Side-chain swaps in a minibinder against a Streptomycetaceae permease

The target was a permease from Streptomycetaceae, possibly a single domain of it.

Target sequence: MSLIEVGPGQAELVVRGPGALATSVRLFDWSRADEYESVFAVEAVADGVRARLENVTVTVWDDMSEFFDGLARDFRGWEGERVWINNHLVVTATFGSGGHVYLGWTLRSGFFPGDWKCTVTTVIEAGEGMTAVAADLREFLRQG

Starting binder sequence: GFPDLEPPEVPGFTYQSVEKKKHFDADGDIEAYEYAFIYSKDRAKVLVRTEVLDADGELIYVQNDVMTYEEWLALQ

This is the structural model for those sequences.
């Protein structure tokens, strides 16, 4: 179950994998760069892996909230892989058996073959789980 | 040739042009197709939306860069 964890000073979005507290993706340090752009940090952790991007820029035209809202709305499932793509952050979503949404979070230095990348998978229950993640993401992106 | 890729609608901005570039691997085969869609708002702001397709035509990269018209001119 993914939840916003609110501490002194600002909200964070933490998405955790089921049954593994060591697997998580955290969005934090949100700020508004200008009327079009938000900037935040992303950290992905799994067994033996820790990757962090300090400055992921998301614009109003990237439709990140709309992507997650769509995943939540389609609680009955979909075929294939849905993809949200940004320069440094890529989110993929696959609907699996048992009503599980598999979110693949890829952090990368760029898109060329020589750029580093790291993918961490979190699993979210369709319906209520995805609705909570989508709502929490929208709240995270509206700070400020 | 380039795969067909339409500039997306961007609220508040007017599409102006596209700059296209092919990327080749070490063997000289197509590795990626890059599209830089240029939009403007009232001669005050420029948006450059970069989209890259891999050799199979699949989207692999999206970036939006907003700058002032003066900043854009300086890059030309």

None of these binders was made or assayed, so every structure and every effect on binding is a prediction.

1. R49L replaced an arginine on the binder's third strand that only grazed the target's W61. The variant ranked far worse than the starting design, which remained the incumbent, the best design so far. No reliable bound arrangement emerged with leucine. So light a contact does not explain so large a loss, although the arginine's length or polar tip may have mattered.

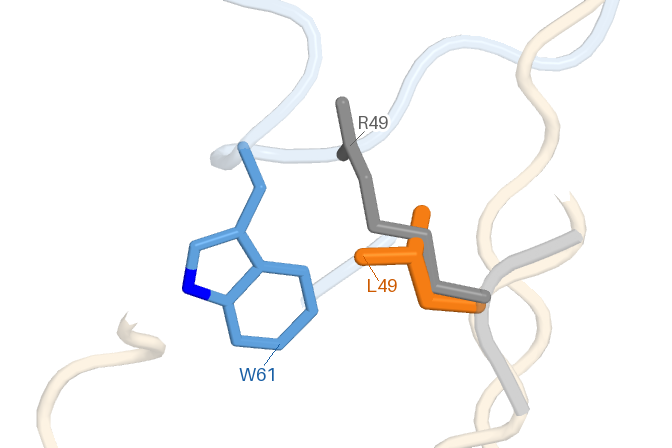
R49L is shown beside target W61, with the old side chain in gray, the new one in orange and target residues in blue. In every panel, a dashed line is a polar contact in that particular model; the description keeps to bonds found in a majority of the models.

2. F13W enlarged an aromatic residue in a binder loop, where phenylalanine rested against the target's Y36 and W61. Predicted affinity held about level, and the swap was not kept. Tryptophan touched the same target residues, which suggests that this aromatic patch had room for a larger ring but gained nothing from it.

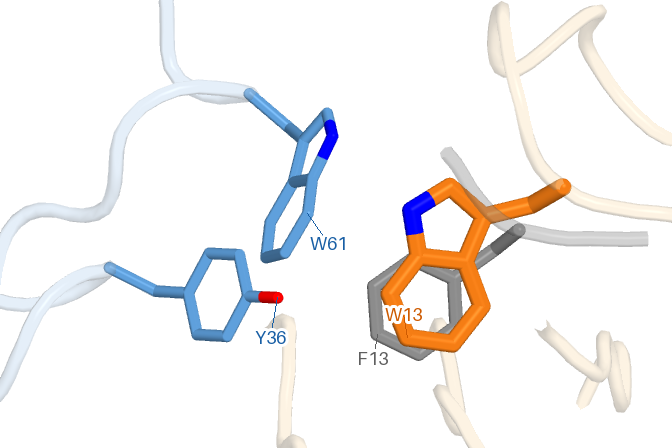
F13W is shown with target Y36 and W61.

3. L47Y/L59V changed two binder leucines: L47, on the third strand, lay against target W61, and L59, in a loop, met target I85. The modelled interaction got much weaker, and the variant could not be placed on the target with confidence. Tyrosine may have crowded W61, or valine may have fallen short of I85, but the two effects could not be separated.

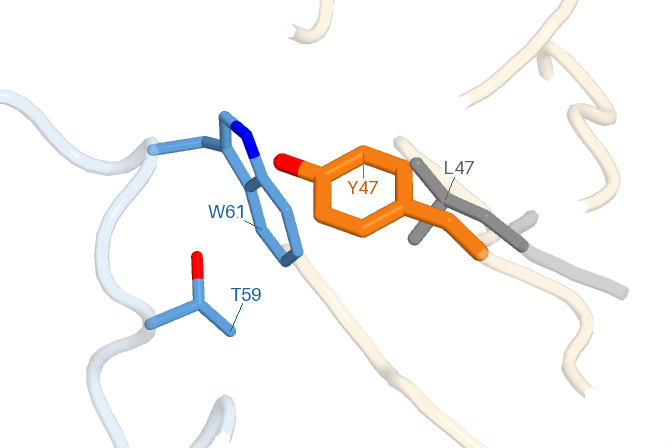
The L47Y swap appears with target T59 and W61.

4. K22R/H23Y altered neighbors on the binder's first strand. K22 had no lasting contact with the target, while H23 leaned on target F112. The variant ranked about the same as the incumbent, which stayed. Arginine found no steady partner either, and tyrosine took over the contact with F112, so either flat ring seemed adequate there.

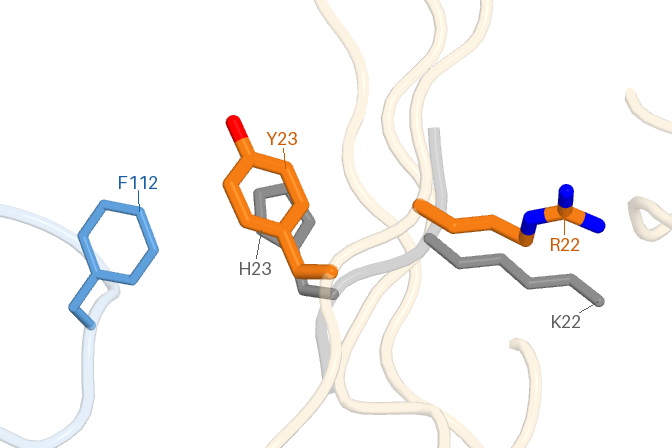
K22R and H23Y are drawn with target F112.

5. Y61R/N64S changed the binder's fourth strand. Y61 lay against target N87 and F111, while N64 hydrogen-bonded to target T59 and D62 and sat against T59 and W61. Predicted affinity fell, and no dependable model of the complex was obtained. Serine may have been too short to reproduce the asparagine's hydrogen bonds, or arginine's charge may have been unwelcome beside F111. Either swap could have been responsible.

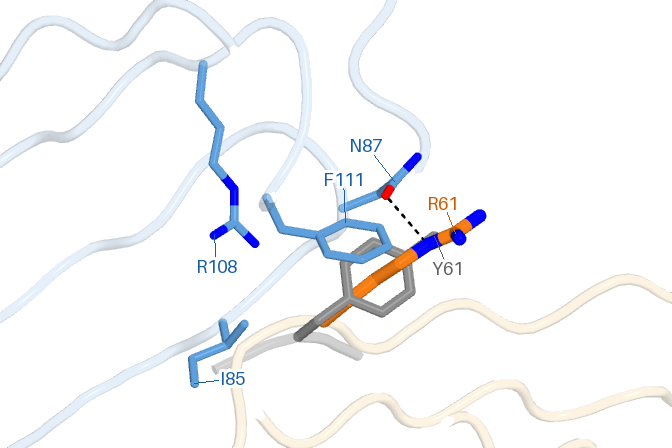
Y61R is shown among target I85, N87, R108 and F111.

6. R49T/N64D shortened the binder arginine that brushed target W61 and put an acid in place of the amide that bonded to target T59 and D62. This pair was predicted to weaken binding greatly, and it left the binder's placement uncertain. Aspartate lacks asparagine's donor group and would plausibly be repelled by D62. However, replacing R49 alone had already been costly, so the loss could not be assigned to N64D.

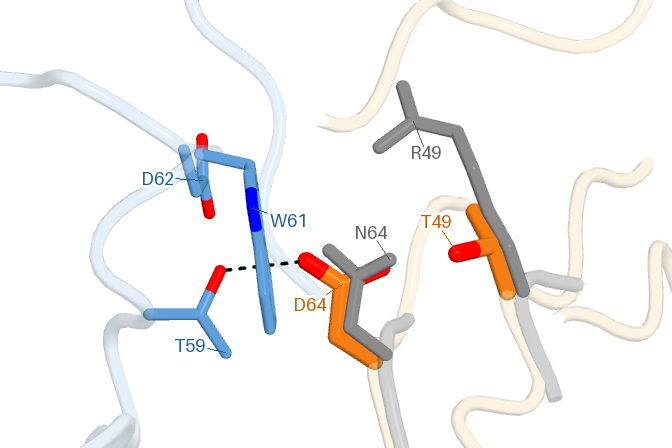
R49T and N64D appear with target T59, W61 and D62.

7. V62Y/Q63L fell in the middle of the binder's fourth strand. V62 touched target I85 and shared a backbone-to-backbone hydrogen bond with target N87, while Q63 both bonded to N87 and rested on it. The variant ranked worse and gave no trustworthy bound structure. Leucine's side chain cannot hydrogen-bond, and a bulky tyrosine might have disturbed the backbone pairing, though neither explanation was examined alone.

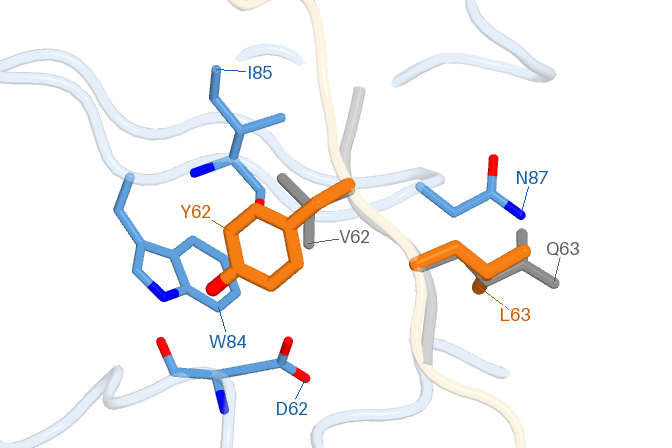
V62Y/Q63L is laid onto the earlier design's pose, with target D62, W84, I85 and N87 drawn.

8. F13Y added a hydroxyl to the binder ring that contacted target Y36 and W61. The modelled interaction got weaker, so the starting design was still the incumbent. The new contacts could not be read with confidence. Because the larger tryptophan had been tolerated, size alone was an unlikely cause. More plausibly, the hydroxyl landed where it would lose water without finding a good partner.

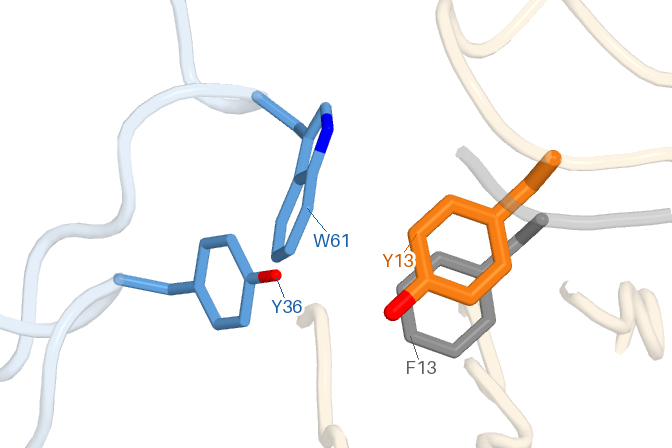
F13Y is drawn beside target Y36 and W61.

9. E31L exchanged a glutamate on the binder's second strand, in contact with target P113, for leucine. Predicted affinity rose, and this variant became the incumbent. L31 kept the contact with P113 and also reached target F112. Phenylalanine and proline side chains offer a carboxylate no strong partner, so a hydrophobic residue of similar length probably suited this target loop better.

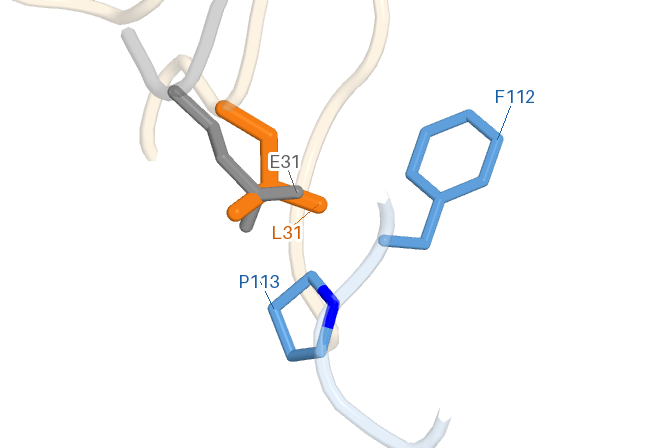
E31L is shown with target F112 and P113.

10. L59F, made on the incumbent carrying L31, put an aromatic ring in the binder loop where leucine met target I85. It ranked far worse and was dropped. With no credible bound arrangement to inspect, the reason could only be inferred. Both residues are hydrophobic, so shape was the likelier problem: a broad, rigid ring may not have fitted where leucine did.

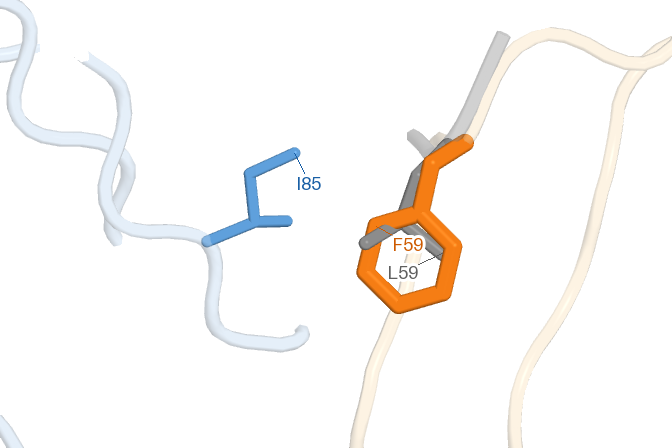
L59F appears next to target I85.

11. L47V shortened the third-strand binder residue that lay against target W61. The swap was predicted to strengthen binding, and it joined E31L in the incumbent. V47 still touched W61, and new contacts appeared elsewhere. Binder P11 settled against W61 and hydrogen-bonded to it through its backbone, while binder V66 reached target E37. The smaller side chain, which also suits a strand, may have let the binder close more snugly around the tryptophan. That reading would fit the earlier loss with the pair containing L47Y.

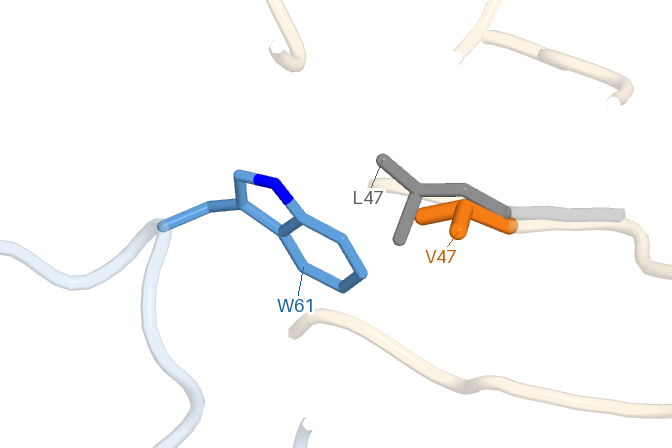
L47V is drawn with target W61.

12. L31A cut the binder leucine that covered target F112 and P113 back to a methyl group. Predicted affinity fell, and leucine was retained. Alanine made no persistent contact with the target. Binder I60 also lost its contact with target F111, and a backbone hydrogen bond from binder V66 to target E37 disappeared. The benefit of L31 therefore seemed to depend on its nonpolar reach as well as any effect of removing the charge.

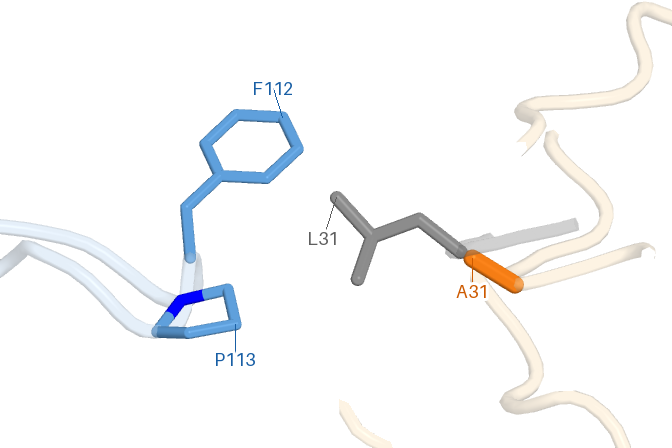
L31A is shown beside target F112 and P113.

13. P11K/Y61S combined swaps in a binder loop and the fourth strand. In the incumbent, P11 rested on target W61 and bonded to it through the backbone, while binder Y61 hydrogen-bonded to target N87 and lay against N87 and F111. The variant ranked better, and both swaps were carried forward. K11 kept the backbone bond without the proline's packing, and S61 kept the bond to N87 and the contact with F111. Elsewhere, binder V62 lost touch with target I85, and binder V66 lost its backbone bond to target E37. These contacts do not explain the gain, and neither swap could be credited alone.

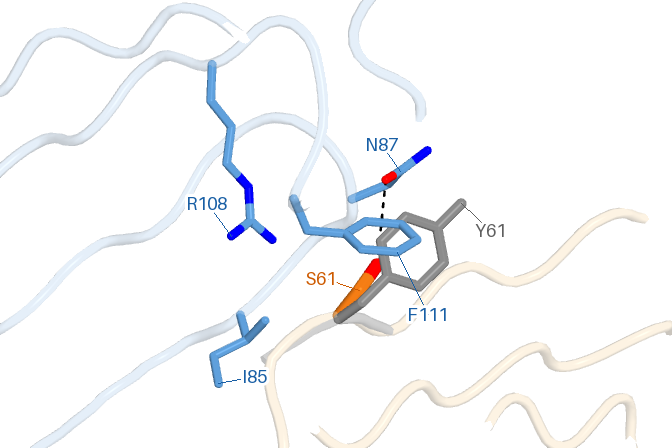
Y61S appears among target I85, N87, R108 and F111.

14. F13E put a carboxylate in place of the binder ring that sat against target Y36 and W61. The modelled interaction got far weaker, and the incumbent stood. E13 held no steady contact, and the loop appeared to shift: binder P8 and E9 engaged target W61, and binder V10 met target Y36. Meanwhile the binder lost the K11 backbone bond to W61, along with the contacts of H23 with target F112 and of L31 with target P113. The ring probably anchored the binder on the aromatic patch in a way that a charged side chain could not.

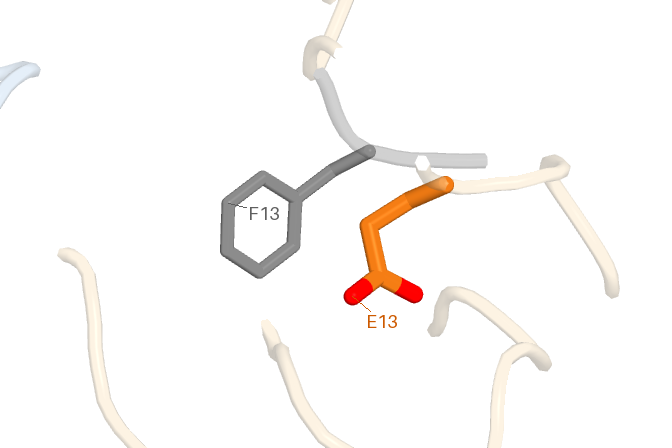
F13E is shown with the old binder laid onto the new pose and no target residue close enough to draw.

15. S61E/N64Y changed the binder serine that contacted target N87 and F111, together with the asparagine that bonded to target T59 and D62 beside W61. Predicted affinity fell steeply, and no convincing complex was found. Tyrosine may have been too large for the asparagine's polar site, while glutamate would have brought a charge close to F111. The share of each swap remained unknown.

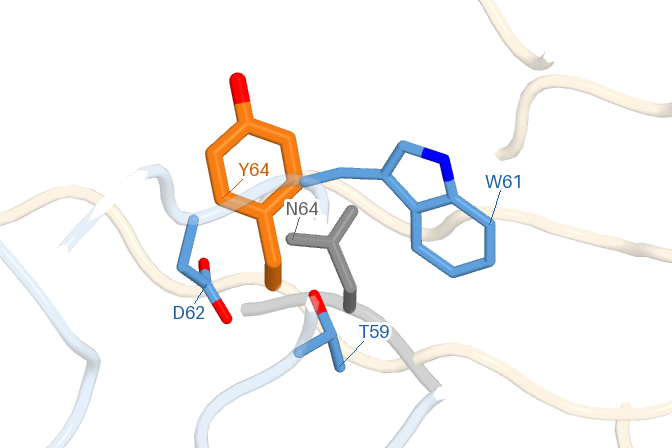
N64Y is laid onto the earlier design's pose, alongside target T59, W61 and D62.

16. T68S removed a methyl group from a residue on the binder's fourth strand that had no regular contact with the target. The ranking was essentially unchanged, and threonine stayed. Serine did not engage the target either, as might be expected for a conservative swap outside the interface.

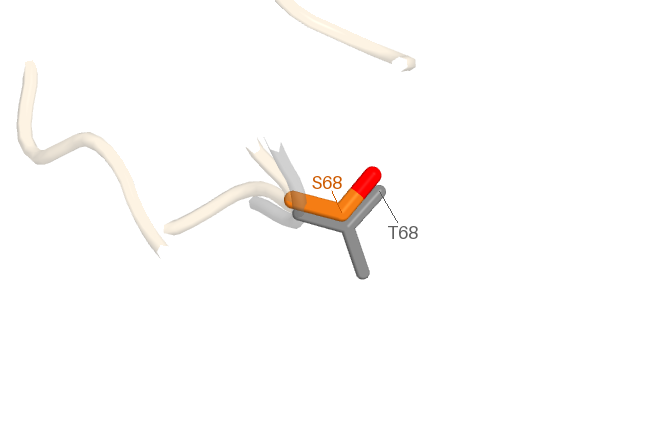
T68S is shown with no target residue near enough to be drawn.

The best design overall was variant 13, which carried P11K/E31L/L47V/Y61S. It ranked far better than the starting design, and its interface was predicted with confidence.

Final binder sequence: GFPDLEPPEVKGFTYQSVEKKKHFDADGDILAYEYAFIYSKDRAKVVVRTEVLDADGELISVQNDVMTYEEWLALQ

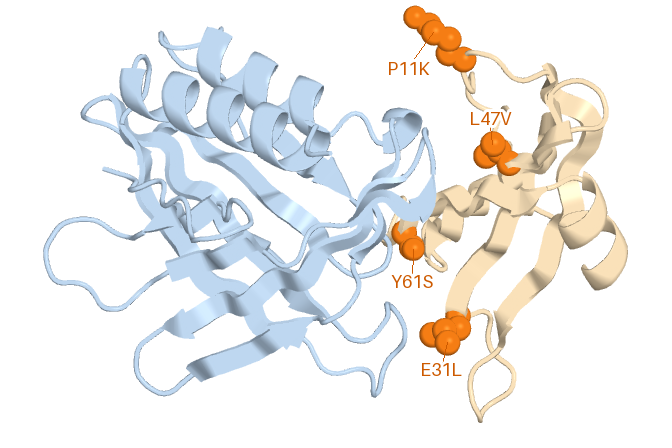
The whole final complex is shown with the target in pale blue, the binder in pale orange and the side chains that differ from the start as orange spheres.

The predictions favor a binder that surrounds target W61 and nearby Y36 with well-fitted, largely nonpolar side chains. Binder V10, F13, V47 and V66 supplied these, supported by hydrogen bonds from the K11 backbone to W61 and from K41 to Y36. Position 13 suited phenylalanine or tryptophan, and position 47 did better with valine than leucine. Arginine was favored at 49, and its hydrogen bond to the backbone of target W61 in the final model may hint at why.

Along the binder's fourth strand, the predictions favor keeping the polar pairings: the I60 backbone with target R108; S61, Q63 and the V62 backbone with target N87; and N64 with target T59 and D62. Every variant that replaced N64 ranked worse, though each carried a second swap. Binder position 61 did not need a ring, at least in the company of K11.

At the target's loop from F111 to P113, the models favor hydrophobic cover from binder L31, V52 and I60, with either histidine or tyrosine acceptable at 23. Against target I85, they favor leucine at binder position 59. They argue against tyrosine or glutamate at 13, alanine or glutamate at 31, leucine at 49 and phenylalanine at 59, and, less certainly, against extra bulk at 47 or changes to binder residues 62 through 64.